The starting design was a 77-residue minibinder that laid its second helix across the helices and strands of a GGDEF domain-containing protein from Cyanophyceae.

Target sequence: MPNRTWFNQQLSLAIDQAEKNQGQLAVLFLDLDRFKTINDTLGHAIGDQVLQQATQRLQQIMNNQDLIARWGGDEFTLILTNLTTLTEVERLAQRLEAALKPPFLINYQELYVTSSIGIALYPRMAVI

Starting design: MSELLERLRAIYEKYGPLVLFSGSKKRSPEEASKEAKAIFIIYEAKFMKLIESGDYSDEEIEEALEAFKEDLEELLQ

This is the structural model for those sequences.
């Protein structure tokens, strides 16, 4: 999984392209709710399996042109260049959250993990 | 506008001129400015997550603001 340094560079390039083409992009910030509790209670080996399965689920929802990186332990960042309205981006965010709702099957047990997503648009909408 | 987003922007505006004047061996002023903008957008998304959830402590906010400042300071090196 790409890291935050790679993501910063890719976002910088995407912004440059958007400025040249008068285009738009969105950035999503996603984390897994209470992930520290999973690590503290069940151990880091189980936490790592949750992250691996979460990554796989998120990637299945994303388009080929979308970029994803791991920002921190349980934090993911995404760049979306083909979904430029807030409504479209919110729909993708809902699909990403829904993809994480089914339980994670680890060591024959079901773990339920939810997620939280924040959205920033570039350039900011000047609709009003 | 959320007070949290205003705090984030104030830090960004403080570092913008420093990035343009300081430069570094690793980056031209133009490159550093673009990277600072990218970092700002990422933290906007993070703060929007916190605002919409309403589930955060003052300490969590201060840690996030400090992390943002540290990321911007890296561009000066």
């Amino acid at each position: 999984m790409p890291n935050r340094t790679w993501f910063n560079q890719q976002l910088s390039l995407a912004i440059d392209q958007a400025e040249k083409n008068q285009g738009q992009l969105a950035v999503l910030f996603l984390d897994l709710d209470r992930f520290k509790t999973i690590n503290d209670t069940l151990g880091h080996a189980i936490g790592d399996q949750v992250l691996q399965q979460a990554t796989q689920r998120l990637q299945q929802i994303m388009n080929n042109q979308d970029l994803i990186a791991r920002w921190g332990g349980d934090e993911f960042t995404l760049i979306l260049t083909n979904l430029t309205t807030l409504t479209e981006v919110e729909r993708l965010a809902q699909r990403l959250e829904a993809a994480l709702k089914p339980p994670f099957l680890i060591n024959y047990q079901e773990l339920y993990v939810t997620s939280s997503i924040g959205i920033a648009l570039y350039p900011r909408m000047a609709v009003i | 506008m959320s007070e949290l987003l205003e705090r984030l922007r104030a830090i960004y505006e403080k570092y913008g001129p420093l990035v343009l004047f300081s430069g570094s061996k690793k980056r031209s002023p133009e490159e550093a400015s673009k990277e600072a903008k990218a970092i700002f957008i990422i933290y906007e998304a993070k703060f929007m997550k916190l605002i919409e959830s309403g589930d955060y402590s003052d300490e969590e906010i201060e840690e996030a603001l400090e992390a943002f400042k540290e990321d911007l300071e890296e561009l000066l090196q």

The binder's A38, I41, I42 and A45 covered a hydrophobic patch formed by the target's F7, L11, I15, V27, F29, W71 and Y122. Around it, the binder's K34, K37, E44, K46, K49 and D71 formed salt bridges with the target's D16, E19, R124, E75, D31 and R4, respectively. All structures and binding effects described here were computed, not measured. Each candidate was made from the reference, the best design so far, and compared with it.

The first candidate changed I to M at position 41, E to R at 44 and A to L at 45. It scored far below the reference, with no reliable pose. The binder's E44 had paired with the target's R124, which arginine would probably repel, and leucine may have crowded the target's V27.

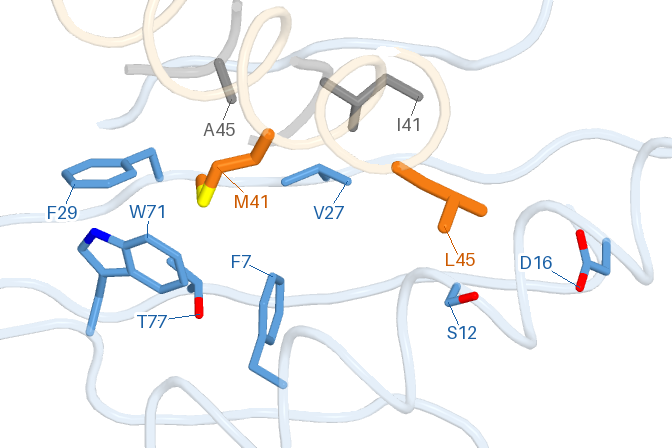
I to M at 41 and A to L at 45 near the target's V27 and F29, with old side chains gray, new ones orange and target residues blue. The close-ups each come from a single predicted structure, whose polar contacts are dashed; the description keeps to bonds found in a majority of the models.

Next came Y to R at position 43, K to Y at 46 and D to Y at 71. Predicted affinity was much lower, and the placement was uncertain. The original residues had met the target's W71, E75 and R4, respectively, and neither new tyrosine could preserve a salt bridge.

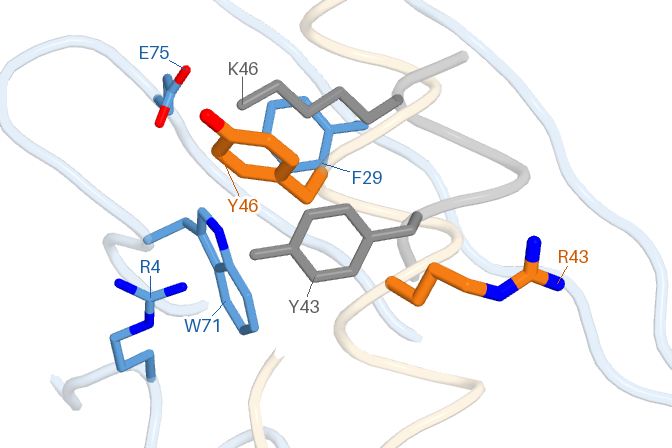
K to Y at 46 and Y to R at 43, overlaid on the earlier pose, with the target's R4, F29, W71 and E75.

Changing Y to N at position 43, K to E at 46 and D to S at 71 was predicted to diminish binding sharply. No dependable pose emerged. Glutamate would bring a negative charge toward the target's E75, while asparagine would offer the target's W71 less surface.

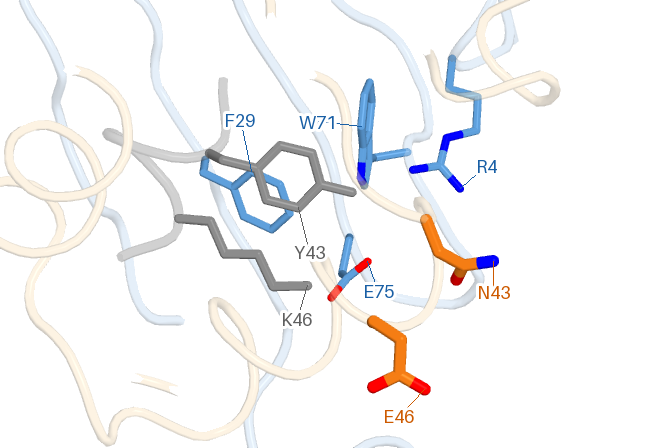
Y to N at 43 and K to E at 46, overlaid on the earlier pose, with the target's R4, F29, W71 and E75.

A candidate with I to Q at position 39, K to M at 46 and K to I at 49 scored far below the reference and could not be placed with confidence. Position 39 had only grazed the target's N8, so giving up the bridges to the target's E75 and D31 together may have mattered more.

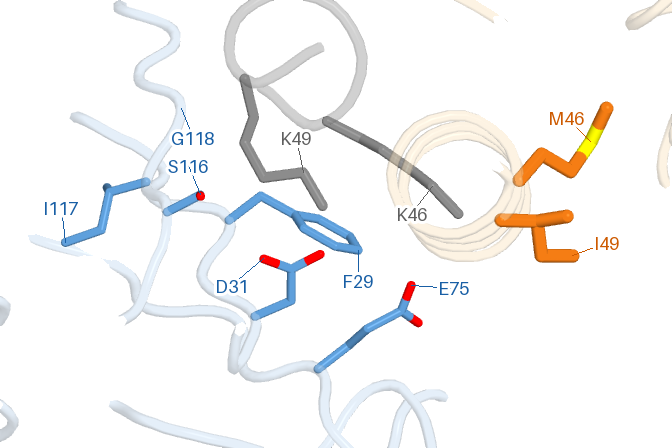
K to I at 49 and K to M at 46, overlaid on the earlier pose, with the target's F29, D31 and E75.

With I to D at position 42, A to F at 45 and M to T at 48, predicted affinity fell steeply and the pose was unresolved. The binder's I42 had nestled among the target's F7, L11, F29 and W71, where burying a charge would likely be costly.

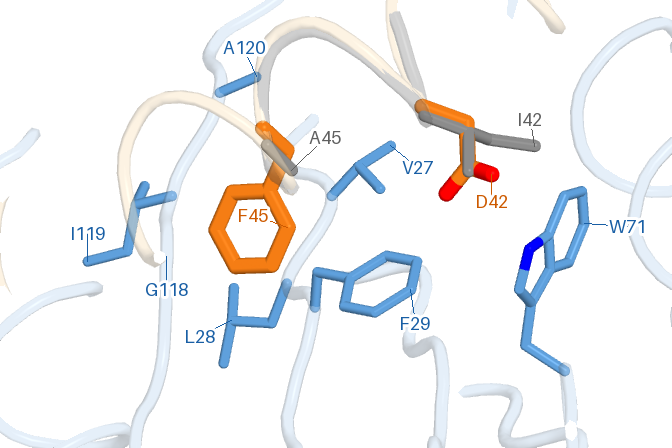
I to D at 42 and A to F at 45, overlaid on the earlier pose, with the target's V27, F29 and W71.

Substituting K to N at position 37, A to I at 45 and K to R at 46 gave a much lower predicted affinity. The binder settled differently: position 37 moved from the target's I15, E19 and Y122 to F29, position 45 from V27 to the helix bearing L11, and position 46 from F29 and E75 to Y122. Branched isoleucine may not have fitted the alanine's space.

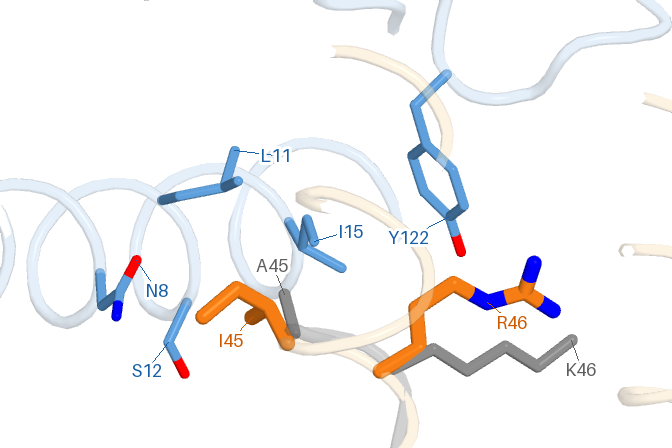
A to I at 45 and K to R at 46, with the old binder overlaid on the new pose, near the target's L11, I15 and Y122.

The combination of A to T at position 38, E to Y at 44 and E to K at 52 scored far below the reference, without a trustworthy pose. Threonine added bulk where alanine had met the target's L11, and tyrosine removed the charge that paired with the target's R124. Either could have contributed.

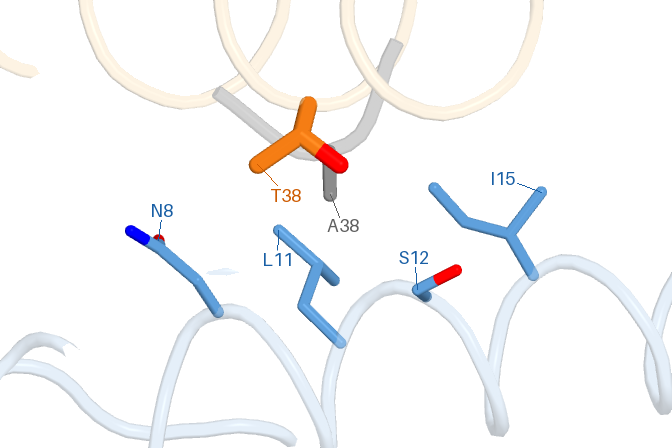
A to T at 38 beside the target's N8, L11, S12 and I15.

Changing K to M at position 37, I to L at 41 and K to M at 49 was predicted to boost binding, and this candidate became the reference. The binder's M37 and L41 kept their predecessors' packing around the target's I15 and Y122 and also reached R124. The binder's M49 gave up the bridge to the target's D31 but gained contact with F29 and L30, while the binder's K34 took over pairing with E19. Broader hydrophobic packing plausibly outweighed the lost bridges, though no substitution was tested alone.

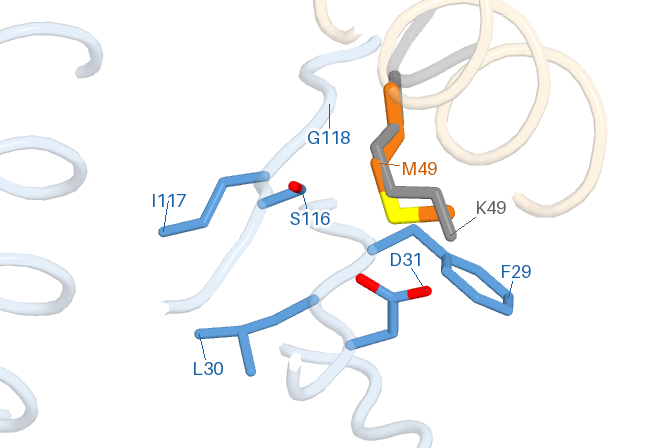
K to M at 49 among the target's F29, L30, D31, S116, I117 and G118.

Next, K to G at position 34, F to Y at 40 and D to E at 71 lowered predicted affinity greatly. The pose shifted, and positions 40 and 71 lost their hold on the target's R124 and R4. Glycine could not bridge to the target's D16 and E19, and may also have loosened the binder's helix.

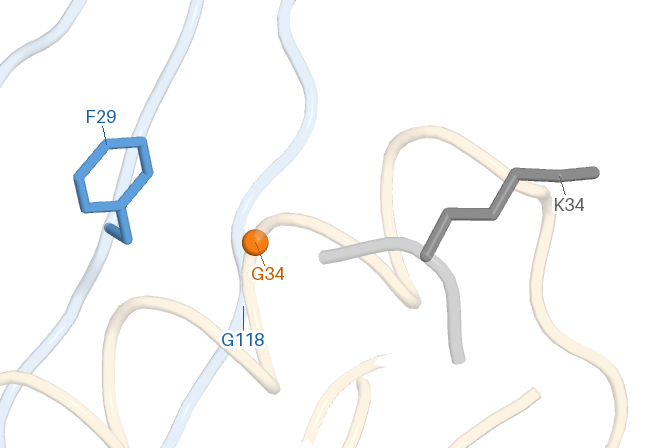
K to G at 34, with the old binder overlaid on the new pose, near the target's F29 and G118.

A candidate carrying A to V at position 38, Y to F at 43 and E to D at 44 scored far below the reference and had no convincing pose. Although these were conservative substitutions, valine may have crowded the target's L11 and S12, and the shorter aspartate may have fallen short of R124.

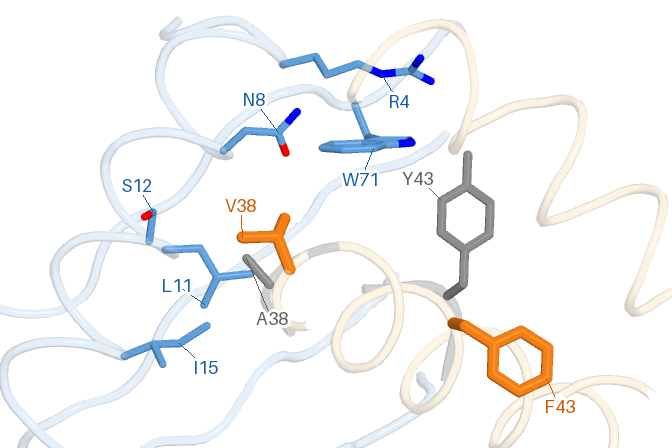
A to V at 38 and Y to F at 43 near the target's R4, L11, S12 and W71.

Substituting M to L at position 37, M to L at 48 and M to R at 49 was predicted to diminish binding greatly. The binder's L37 retained the target's I15 but lost Y122 and R124, and the binder's R49 restored the bridge to D31 but lost F29 and L30. The bridge apparently did not make up for the thinner packing.

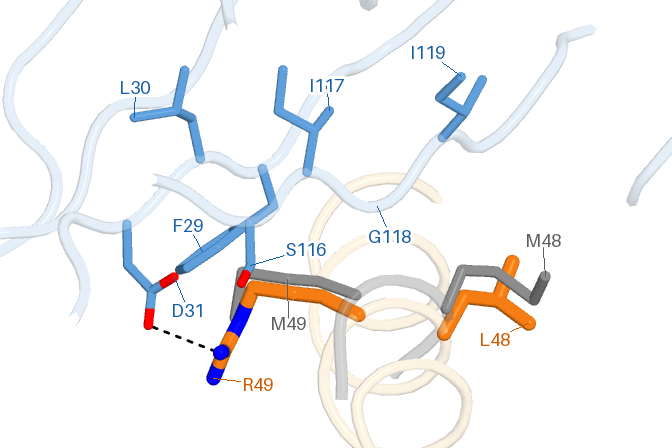
M to R at 49 and M to L at 48 beside the target's F29, D31, I117 and I119.

Predicted affinity was much lower with M to V at position 37, F to D at 40 and L to V at 41, and no firm pose was found. The short valines probably could not fill the space around the target's I15 and Y122, and aspartate removed the ring that had rested on its R124.

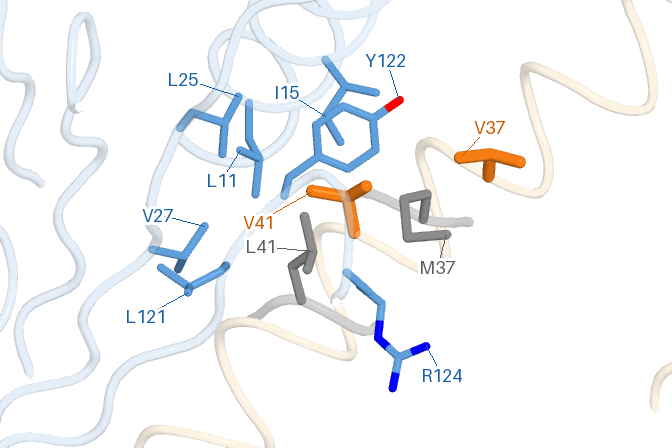
L to V at 41 and M to V at 37, overlaid on the earlier pose, with the target's I15, Y122 and R124.

Changing K to Q at position 34, K to W at 46 and M to W at 49 scored far below the reference, leaving the pose in doubt. The bridges to the target's D16, E19 and E75 could no longer form, and the tryptophans may have been too bulky beside its F29.

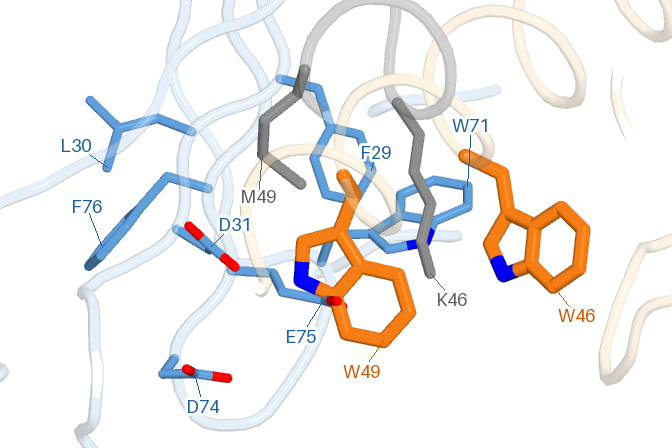
M to W at 49 and K to W at 46, overlaid on the earlier pose, with the target's F29, D31 and E75.

With K to R at position 34, E to K at 35 and A to P at 45, predicted affinity dropped sharply. The contacts did not readily explain this: the binder's R34 kept the bridges to the target's D16 and E19, and P45 still met the target's F29 and I119, though not V27. Proline may have strained the helix.

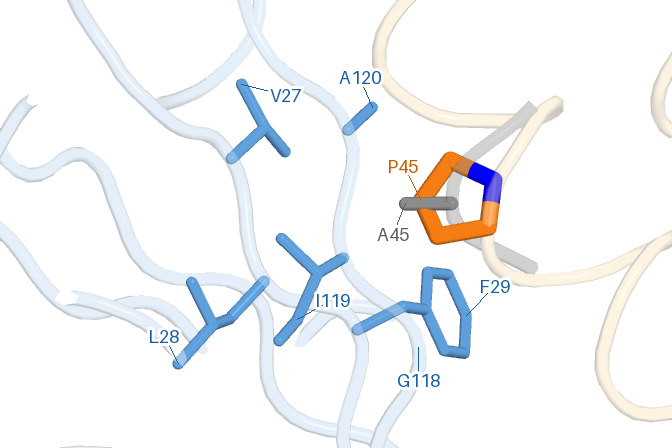
A to P at 45 against the target's F29, G118, I119 and A120.

The substitutions E to W at position 35, M to F at 37 and E to K at 52 were predicted to diminish binding markedly. The binder's W35 gained the target's N8 and Q9, and K52 hydrogen-bonded to the backbone of the target's I117. However, the binder's F37 only brushed I15, F40 lost R124 and L41 lost V27, suggesting that peripheral gains could not offset a looser center.

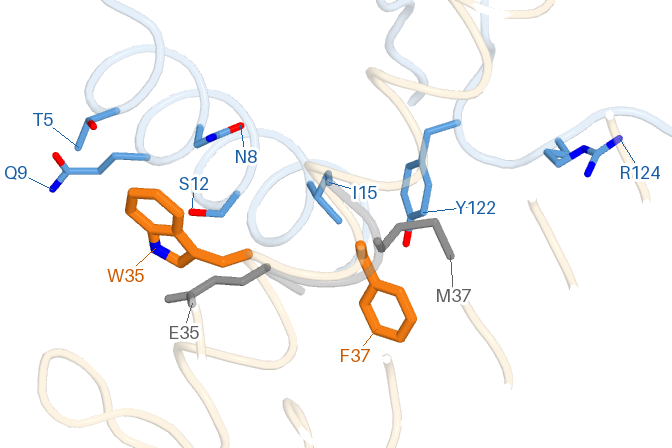
E to W at 35 and M to F at 37 near the target's N8, Q9, I15 and Y122.

A candidate with G to L at position 16, S to K at 53 and A to E at 67 scored above the reference and replaced it. Where serine had only skimmed the target's S116, lysine packed against it and bridged to the target's D31 and D33. The binder's Y43 also gained a hydrogen bond to the target's R4, and M48 settled onto G118. The binder's K53 was the likeliest contributor, although L16 and E67, which made no lasting target contact, could have acted through the fold.

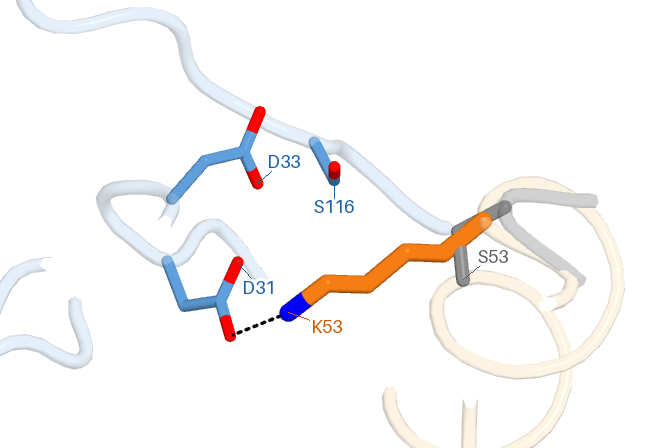
S to K at 53 with the target's D31, D33 and S116.

This candidate was the best overall, with a confidently modelled interface and higher predicted affinity than the start. It carried L16, M37, L41, M49, K53 and E67.

Final design: MSELLERLRAIYEKYLPLVLFSGSKKRSPEEASKEAMAIFLIYEAKFMMLIEKGDYSDEEIEEALEEFKEDLEELLQ

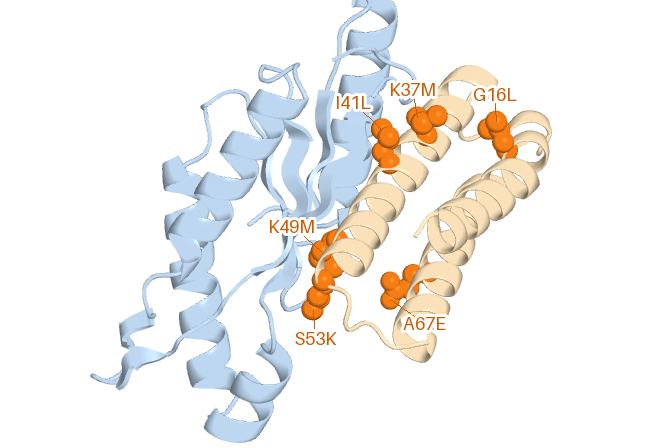
The final complex, with the target pale blue, the binder pale orange and side chains that differ from the start as orange spheres.

For this target, the predictions favored a helix with a closely fitted hydrophobic face: M37 and L41 against the target's I15 and Y122, I42 against its F7, L11, F29 and W71, and M49 along the strand bearing F29 and L30. Small alanines at binder positions 38 and 45 completed that face, flanked by aromatic F40 and Y43. At the rim they favored complementary charges, with the binder's K34 facing D16 and E19, K46 facing E75, K53 facing D31 and D33, E44 facing R124, and D71 facing R4.

They disfavored candidates that enlarged either alanine, put a charge at position 42, replaced K34, E44 or K46, or exchanged the flexible methionines for branched or aromatic residues. Because substitutions always came in groups, these preferences remained inferences about each position.